The target is a cytochrome c domain-containing protein from a Deltaproteobacteria bacterium. The site spans lysine-rich loops and neighbouring helices, and the binder is a 122-residue nanobody. All structures and binding effects described here are computed, not measured.

Target sequence: MRQIFHWPVMGGIGLLIISTTVEMSIAAPVGLALYKKACKKCHGKLGEGKKSKADPSKFKYPPINQLSEENLGKAINKYREMWQRQTFNKTEKKMAKPSGKLSDEDIKALVAFITSKLKKNE

Starting nanobody: QVQLVESGGGLVQAGGSLRLSCAASGSISSMRQVGWYRQAPGKQRELVAVIMMAGATNYADSVEGRSTISSDNAKNTVYLQLSSLKPEDTAVYYCNAAVPPNPNSDDEYDYWGQGTQVTVSS

Predicted starting complex, target first:
């Protein structure tokens, strides 16, 4: 515990609490939380997708851990727009519904999480 | 009712390259998956590569690192670029599309092209 009277700090050491610079990331990984809630069940813990049981050469849900930041963002935004306009078929609905309530900030956080933490080696 | 027409097959020397094309009669952006399969004499048909929404791809181990699948949605065409070709790549190559029978179906129907022969000589 530091003594409060020996600092080369501002004149008039007041009654103010001097913040220690314990760097805690107060930005919880919003992207991780969104991913777990909206994406993980279908696209997997690592964004690896899910193969079809009927035909393992095909995917039931595609891998997303190899997409560029730009393509991933465009795709999520496209599905969000489909939901907002109600212009989707049954297949598209599977992505439109979880995308539809995402804010711009949510999409940015999701994209950053997927591409930085889940990205498959090139 | 979707028709798929493969082209670009032929005779190529080992170590060479070839680009296969699959032209679809319908919009490939509405297809869940478009892929290339091949069948060598006396063997079962096997996956080569598949392209999915937003450009997600998957490759068989036997061609990974020396093949690239891509799409041109404006031309309704999917391409397979094969390089470093080996005699073992000799096969009939088939295009496949997994398409819902109508926009609101959970089911998929597989459409197959007639195939294009690739022959790799020593």
């Amino acid at each position: 515990m530091r003594q409060i009277f020996h600092w080369p700090v501002m004149g008039g050491i007041g009654l103010l609490i001097i913040s220690t610079t314990v760097e805690m990331s107060i930005a919880a990984p919003v992207g991780l939380a969104l991913y777990k809630k909206a994406c993980k069940k279908c696209h997997g813990k690592l964004g690896e997708g899910k193969k079809s049981k009927a035909d393992p050469s095909k995917f039931k849900y595609p891998p997303i851990n190899q997409l560029s930041e730009e393509n991933l963002g465009k795709a999520i935004n496209k599905y969000r727009e489909m939901w907002q306009r109600q212009t989707f078929n049954k297949t598209e609905k599977k992505m439109a519904k979880p995308s539809g309530k995402l804010s711009d900030e949510d999409i940015k956080a999701l994209v950053a999480f997927i591409t930085s933490k889940l990205k498959k080696n090139e | 009712q979707v028709q798929l027409v493969e082209s670009g097959g032929g005779l190529v020397q080992a170590g060479g390259s070839l680009r296969l094309s699959c032209a679809a009669s319908g919009s490939i952006s509405s297809m869940r998956q478009v892929g290339w399969y091949r069948q060598a004499p006396g063997k079962q048909r096997e996956l080569v590569a598949v392209i999915m929404m937003a450009g997600a791809t998957n490759y068989a181990d036997s061609v990974e690192g020396r093949s690239t699948i891509s799409s041109d949605n404006a031309k309704n065409t999917v391409y397979l670029q094969l390089s470093s070709l080996k005699p073992e790549d000799t096969a009939v190559y088939y295009c496949n599309a997994a398409v819902p029978p109508n926009p609101n179906s959970d089911d998929e129907y597989d459409y197959w092209g007639q195939g294009t022969q690739v022959t790799v000589s020593s």

Numbering runs sequentially along each chain, with no antibody scheme. At the start, the binder's Q33, Y37, N96, A98 and D110 surround target K58, while its M52 lies against target F59, P62 and P63. Each mutant is made from, and compared with, the best nanobody so far, called the working design.

## Mutant 1

Q: What impact does A54F have on predicted binding strength?

A: Predicted strength increases, and this becomes the working design. In CDR2, alanine only grazes target L67, N71 and A75. Phenylalanine rests against target A75, K78 and Y79, and its backbone hydrogen-bonds to target N71. The ring probably covers a helical surface that a methyl group leaves exposed.

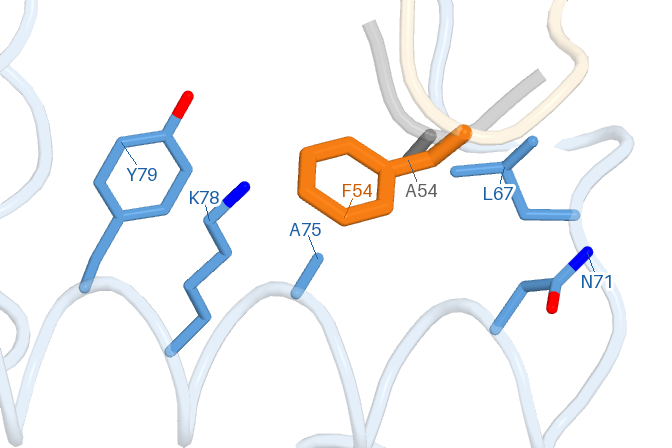
A54F beside target L67, N71, A75, K78 and Y79, with the old side chain gray, the new one orange and target residues blue. In every panel, a dashed line is a polar contact in that particular model; the text goes by what most predictions agree on, which may be fewer bonds.

## Mutant 2

Q: How does predicted affinity respond to F54L?

A: Predicted affinity falls, so F54 stays. Leucine meets target P62 in place of the ring's helical partners, and the bond to target N71 goes, as does one from binder P103 to target N89. Hydrophobicity alone seems insufficient without the ring's reach and flat face.

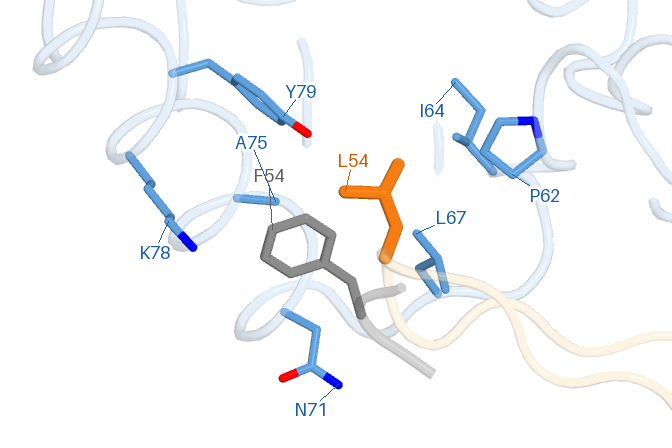
F54L among target P62, N71, A75, K78 and Y79.

## Mutant 3

Q: Does Q33R+F54W+N58S gain or lose affinity against the working design?

A: It loses a great deal of predicted affinity, and no reliable bound arrangement emerges. In the working design, binder Q33 and N58 both touch target F59, while binder F54 holds the helix. Both parts of the interface are altered together, so no single change can be blamed.

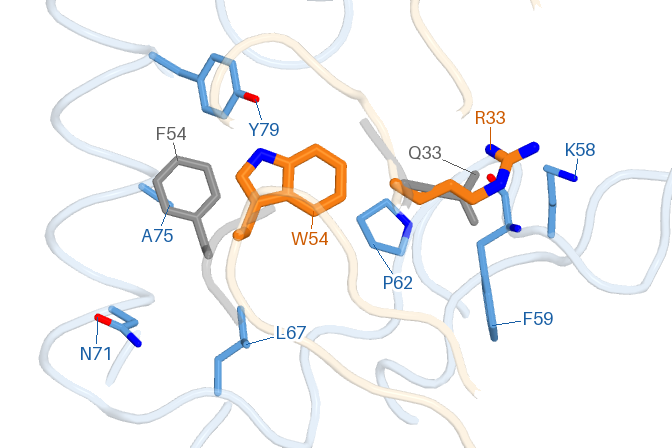
F54W and Q33R overlaid on the working design's pose, near target K58, F59, A75 and Y79.

## Mutant 4

Q: What happens to binding if we go with Q33L?

A: Modelled binding gets much weaker, and the nanobody's placement becomes uncertain. Q33, in CDR1, lies against target K58 and hydrogen-bonds to the backbone of target F59. Leucine has similar bulk but no polar side-chain group, which suggests that the amide's bond matters.

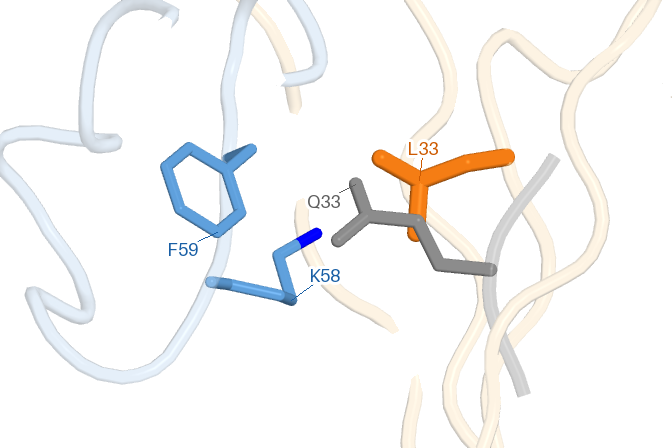
Q33L beside target K58 and F59.

## Mutant 5

Q: If we swap in Q33R+F54W+D110N, does the binder hold on any differently?

A: Yes, it is predicted to lose much of its hold, with no dependable pose. D110N removes a charge that pairs with target K58 but also sits near the like-charged target D55. Q33R may place a positive charge beside that lysine, and F54W enlarges the ring on the helix. Their effects cannot be separated.

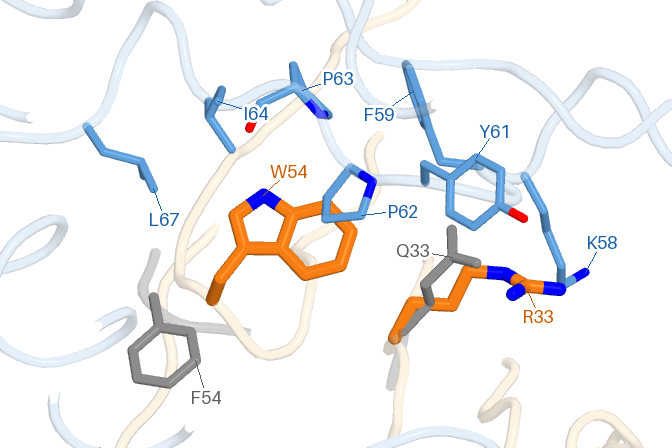
F54W and Q33R laid onto the working design's pose, near target K58, F59, P62 and L67.

## Mutant 6

Q: Where does R32V+M53P+N104R belong: stronger binder, weaker binder or no change?

A: Stronger binder, by prediction, and all three changes join the working design. Binder R32 gives up a hydrogen bond to the backbone of target K60, and binder M53 a glancing touch on target Y79. Neither replacement makes a lasting contact, and binder R104 only brushes target K90.

The pose shifts, however. Binder S30 now hydrogen-bonds to target E92, and binder M31 settles against target Y79 and T91. Binder D110 no longer sits close to target D55, though binder Q33 loses its packing on target F59 and binder P103 its bond to target N89. The benefit may come from this reseating, but no one change can be credited.

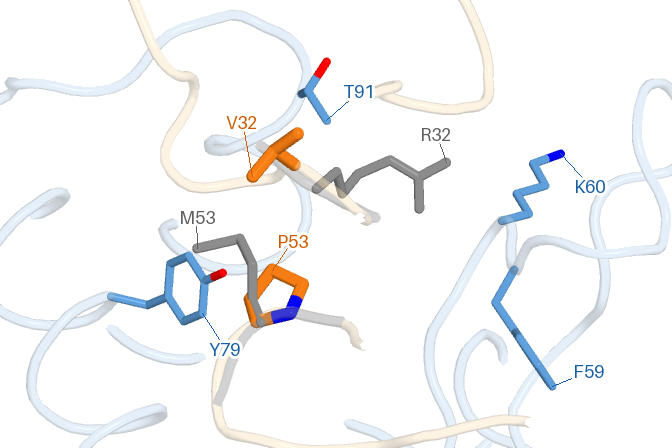
R32V and M53P with target F59, K60, Y79 and T91.

## Mutant 7

Q: How does F54V+N58L+R104W affect binding strength?

A: Computed strength decreases sharply, leaving no trustworthy pose. The binder gives up its ring on the helix, an amide against target F59 and a charge near target K90. Valine's short reach is a plausible cause, though it is not tested alone.

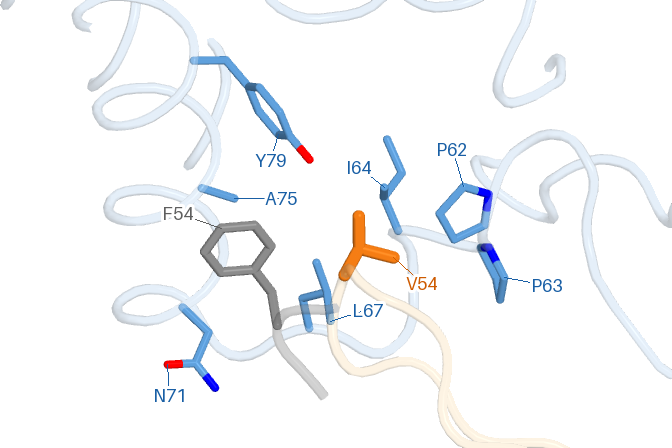
F54V overlaid on the working design's pose, near target L67, N71, A75 and Y79.

## Mutant 8

Q: What does A56I do to predicted affinity?

A: Predicted affinity falls. This CDR2 alanine touches target P63, while isoleucine also reaches target P62, Q66 and L67, and other contacts appear in CDR1 and CDR3. But binder F54 loses its backbone bond to target N71, and binder Q33 its packing against target K58. The branched side chain may be nudging more useful contacts out of place.

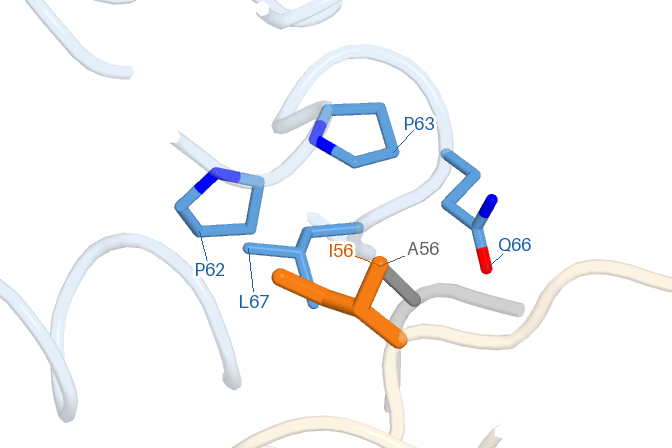
A56I against target P62, P63, Q66 and L67.

## Mutant 9

Q: Is affinity gained or lost with M31Y+F54S+P101K?

A: Much of the predicted affinity is lost, and the complex cannot be modelled with confidence. Binder P101 has no stable partner, but binder M31 and F54 both lean on target Y79. A rigid tyrosine and a small polar serine could each disturb that shared patch.

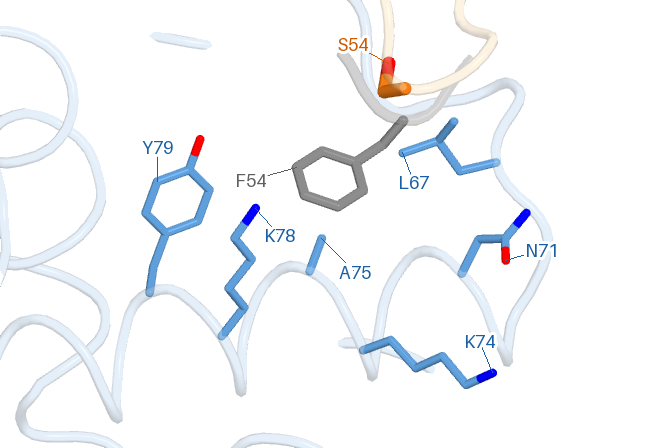
F54S facing target N71, A75, K78 and Y79.

## Mutant 10

Q: What becomes of binding with P101V?

A: It is predicted to weaken. Neither residue at this CDR3 position keeps contact with the target, yet the pose moves. Binder P103 and D106 pick up contacts with target K90, and D106 a salt bridge to target K94. Meanwhile binder S30 lets go of target E92, and binder M31 of target Y79 and T91. Proline's rigidity may support a loop shape that keeps CDR1 seated.

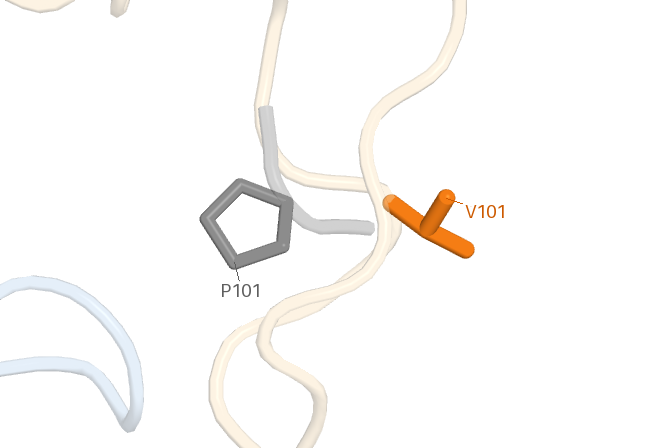
P101V, with the old binder laid onto the new pose and no target residue close enough to draw.

## Mutant 11

Q: With F54E swapped in, does the binder's grip change?

A: Yes, its modelled grip is far weaker. Glutamate forms a salt bridge with target K78 and a hydrogen bond with target Y79. However, the ring's packing and the bond to target N71 disappear, and binder M52 leaves target P63. The new polar pairs probably cannot repay the lost packing and the cost of drawing a charge out of water.

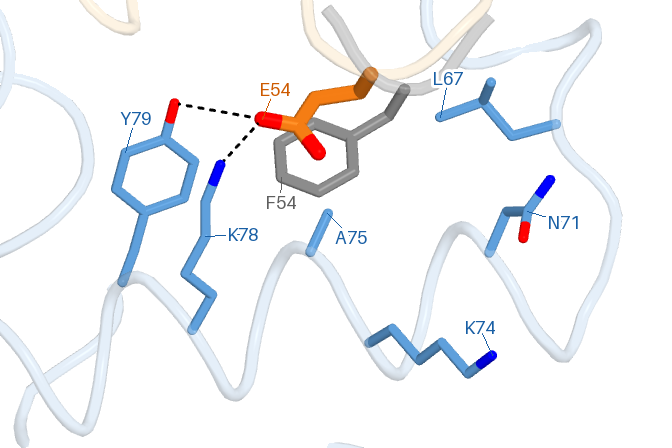
F54E beside target N71, A75, K78 and Y79.

## Mutant 12

Q: Is S30H+F54W+N96Q a stronger binder, a weaker one or no different?

A: A much weaker binder in the prediction, without a settled pose. In the working design, binder S30 hydrogen-bonds to target E92 and binder N96 to target K58. All three replacements are larger, so crowding is possible, but tryptophan's own effect remains unknown.

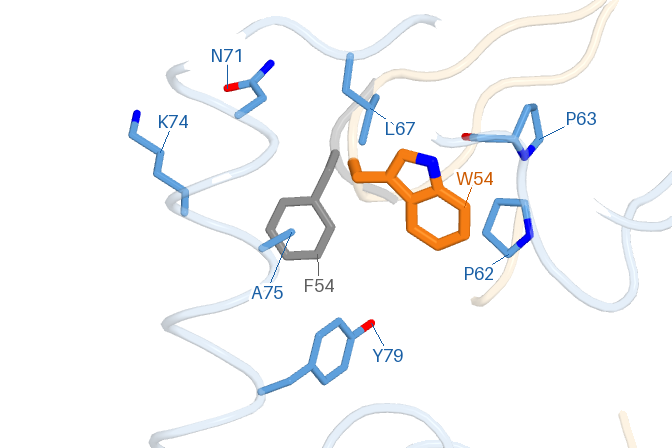
F54W laid onto the working design's pose, near target P62, N71, A75 and Y79.

## Mutant 13

Q: What is the effect of Q33R+A98Q+P101E on binding strength?

A: Predicted strength decreases steeply, and no clear binding mode remains. Binder Q33 and A98 both lie near target K58, where longer side chains may clash and arginine may be repelled. Losing the CDR3 proline could add to the cost.

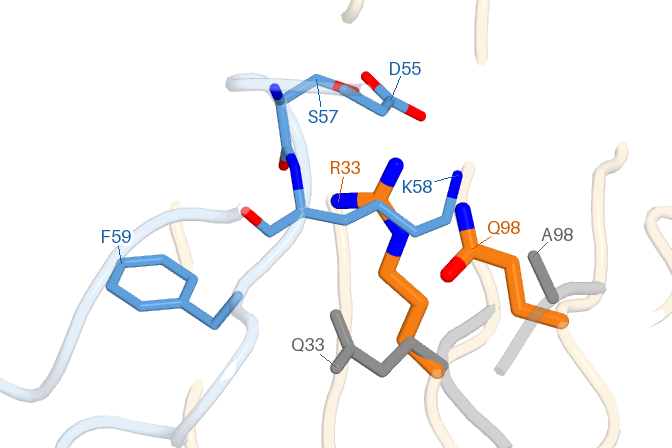
Q33R and A98Q overlaid on the working design's pose, beside target D55, S57, K58 and F59.

## Mutant 14

Q: Which way, if any, does predicted affinity move with R104D?

A: It falls in the prediction. The CDR3 arginine only skims target K90, and aspartate only skims target K90 and K94. An acid near lysines might seem attractive, but no salt bridge forms, and these contacts do not explain the decline.

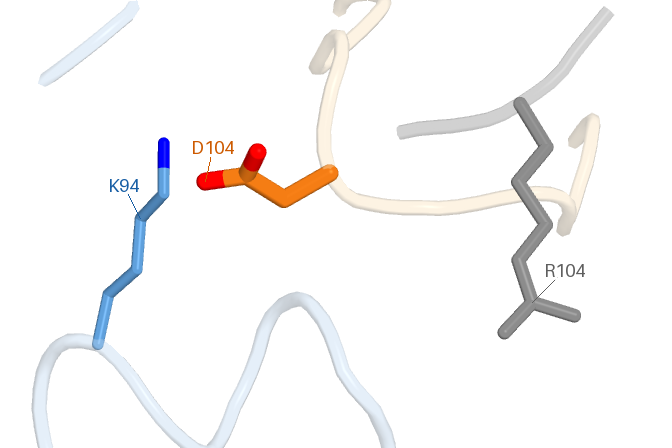
R104D near target K94, with the old binder laid onto the new pose.

## Mutant 15

Q: Compared with the working design, does Q33D+F54M+V99H gain or lose affinity?

A: It is computed to lose heavily, and its new contacts cannot be read reliably. Aspartate might attract target K58, but it is shorter than glutamine and lacks its hydrogen-bond donor. Methionine offers the helix no ring, and binder V99 has only a faint contact with target T91 to lose. The cause is not isolated.

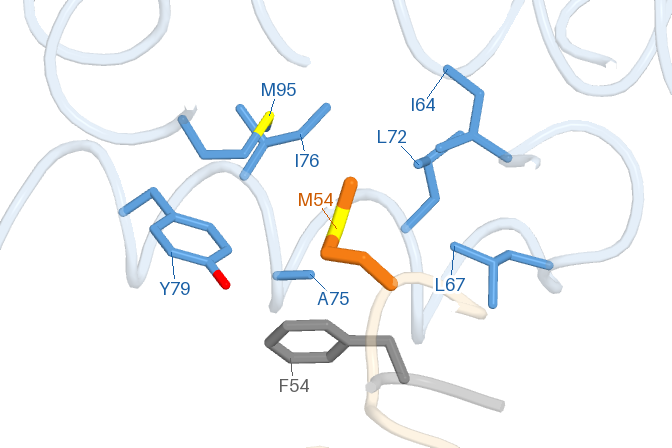
F54M among target L67, L72, A75, I76 and Y79.

## Mutant 16

Q: How does binding fare if we go with Q33V+M52F+P101L?

A: Predicted binding gets far weaker, with no convincing placement. Valine cannot make the side-chain bond to target F59, phenylalanine is stiffer than methionine against target P62 and P63, and leucine removes proline's restraint on CDR3. Any of these could contribute.

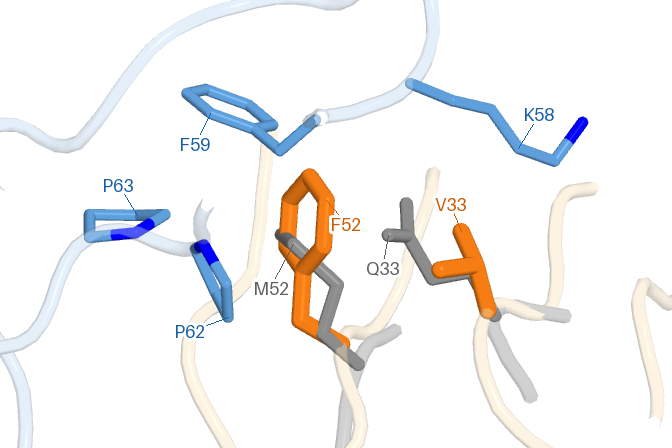
M52F and Q33V laid onto the working design's pose, beside target K58, F59, P62 and P63.

## Mutant 17

Q: Does swapping in M52K alter the binder's hold?

A: Yes, the expected hold drops greatly, and the bound position is unresolved. This CDR2 methionine nestles against target F59, P62 and P63. Lysine is also long and flexible, but its charged tip probably suits that nonpolar patch poorly.

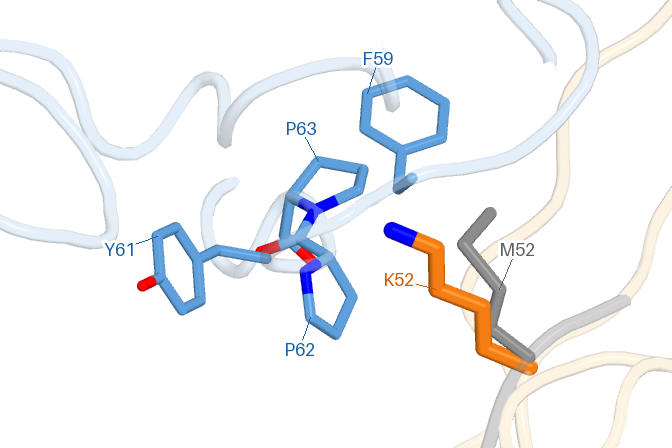
M52K overlaid on the working design's pose, near target F59, Y61, P62 and P63.

## Mutant 18

Q: Which bin fits S30H+N96D+P100Y: stronger, weaker or no change?

A: Weaker binder, as computed, so the working design stands. Binder D96 turns a hydrogen bond with target K58 into a salt bridge, and binder D110 pairs with that lysine too. Binder position 100 trades target K58 for target T91. But binder H30 makes no bond to target E92, and binder M31 comes away from target Y79, T91 and E92. The added charge pairs apparently do not offset the loss of these CDR1 contacts.

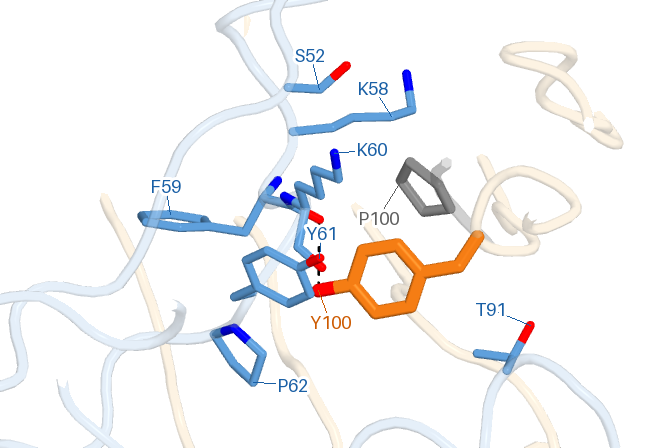
P100Y with target K58, F59, K60 and T91.

## What the target favors

The best design is mutant 6, carrying R32V+M53P+A54F+N104R, and it is predicted to bind far better than the starting nanobody.

Final sequence: QVQLVESGGGLVQAGGSLRLSCAASGSISSMVQVGWYRQAPGKQRELVAVIMPFGATNYADSVEGRSTISSDNAKNTVYLQLSSLKPEDTAVYYCNAAVPPNPRSDDEYDYWGQGTQVTVSS

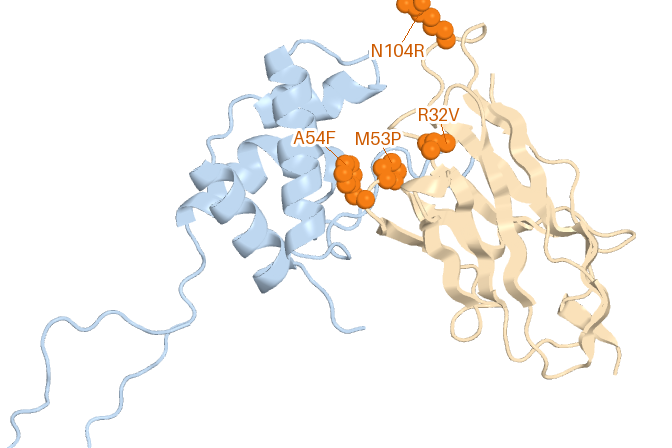
The whole final complex, with the target pale blue, the binder pale orange and side chains that differ from the start as orange spheres.

The predictions favor phenylalanine at binder position 54, against target A75, K78 and Y79, over alanine, leucine or glutamate. They favor nonpolar methionine at binder 52 against target F59, P62 and P63, and hydrogen-bonding glutamine at binder 33 for the backbone of target F59. Binder Y37 and N96 supply polar partners for target K58, though neither is changed alone.

Around that core, the predictions prefer a binder with small alanine at 56, proline at 101 and arginine over aspartate at 104, with its S30 and M31 seated against target Y79, T91 and E92. Binder V32 and P53 are supported only as part of their group. The changes to avoid are those that put charge on the packing patches or add contacts by displacing established ones. Even at this lysine-rich site, a new salt bridge does not ensure stronger predicted binding.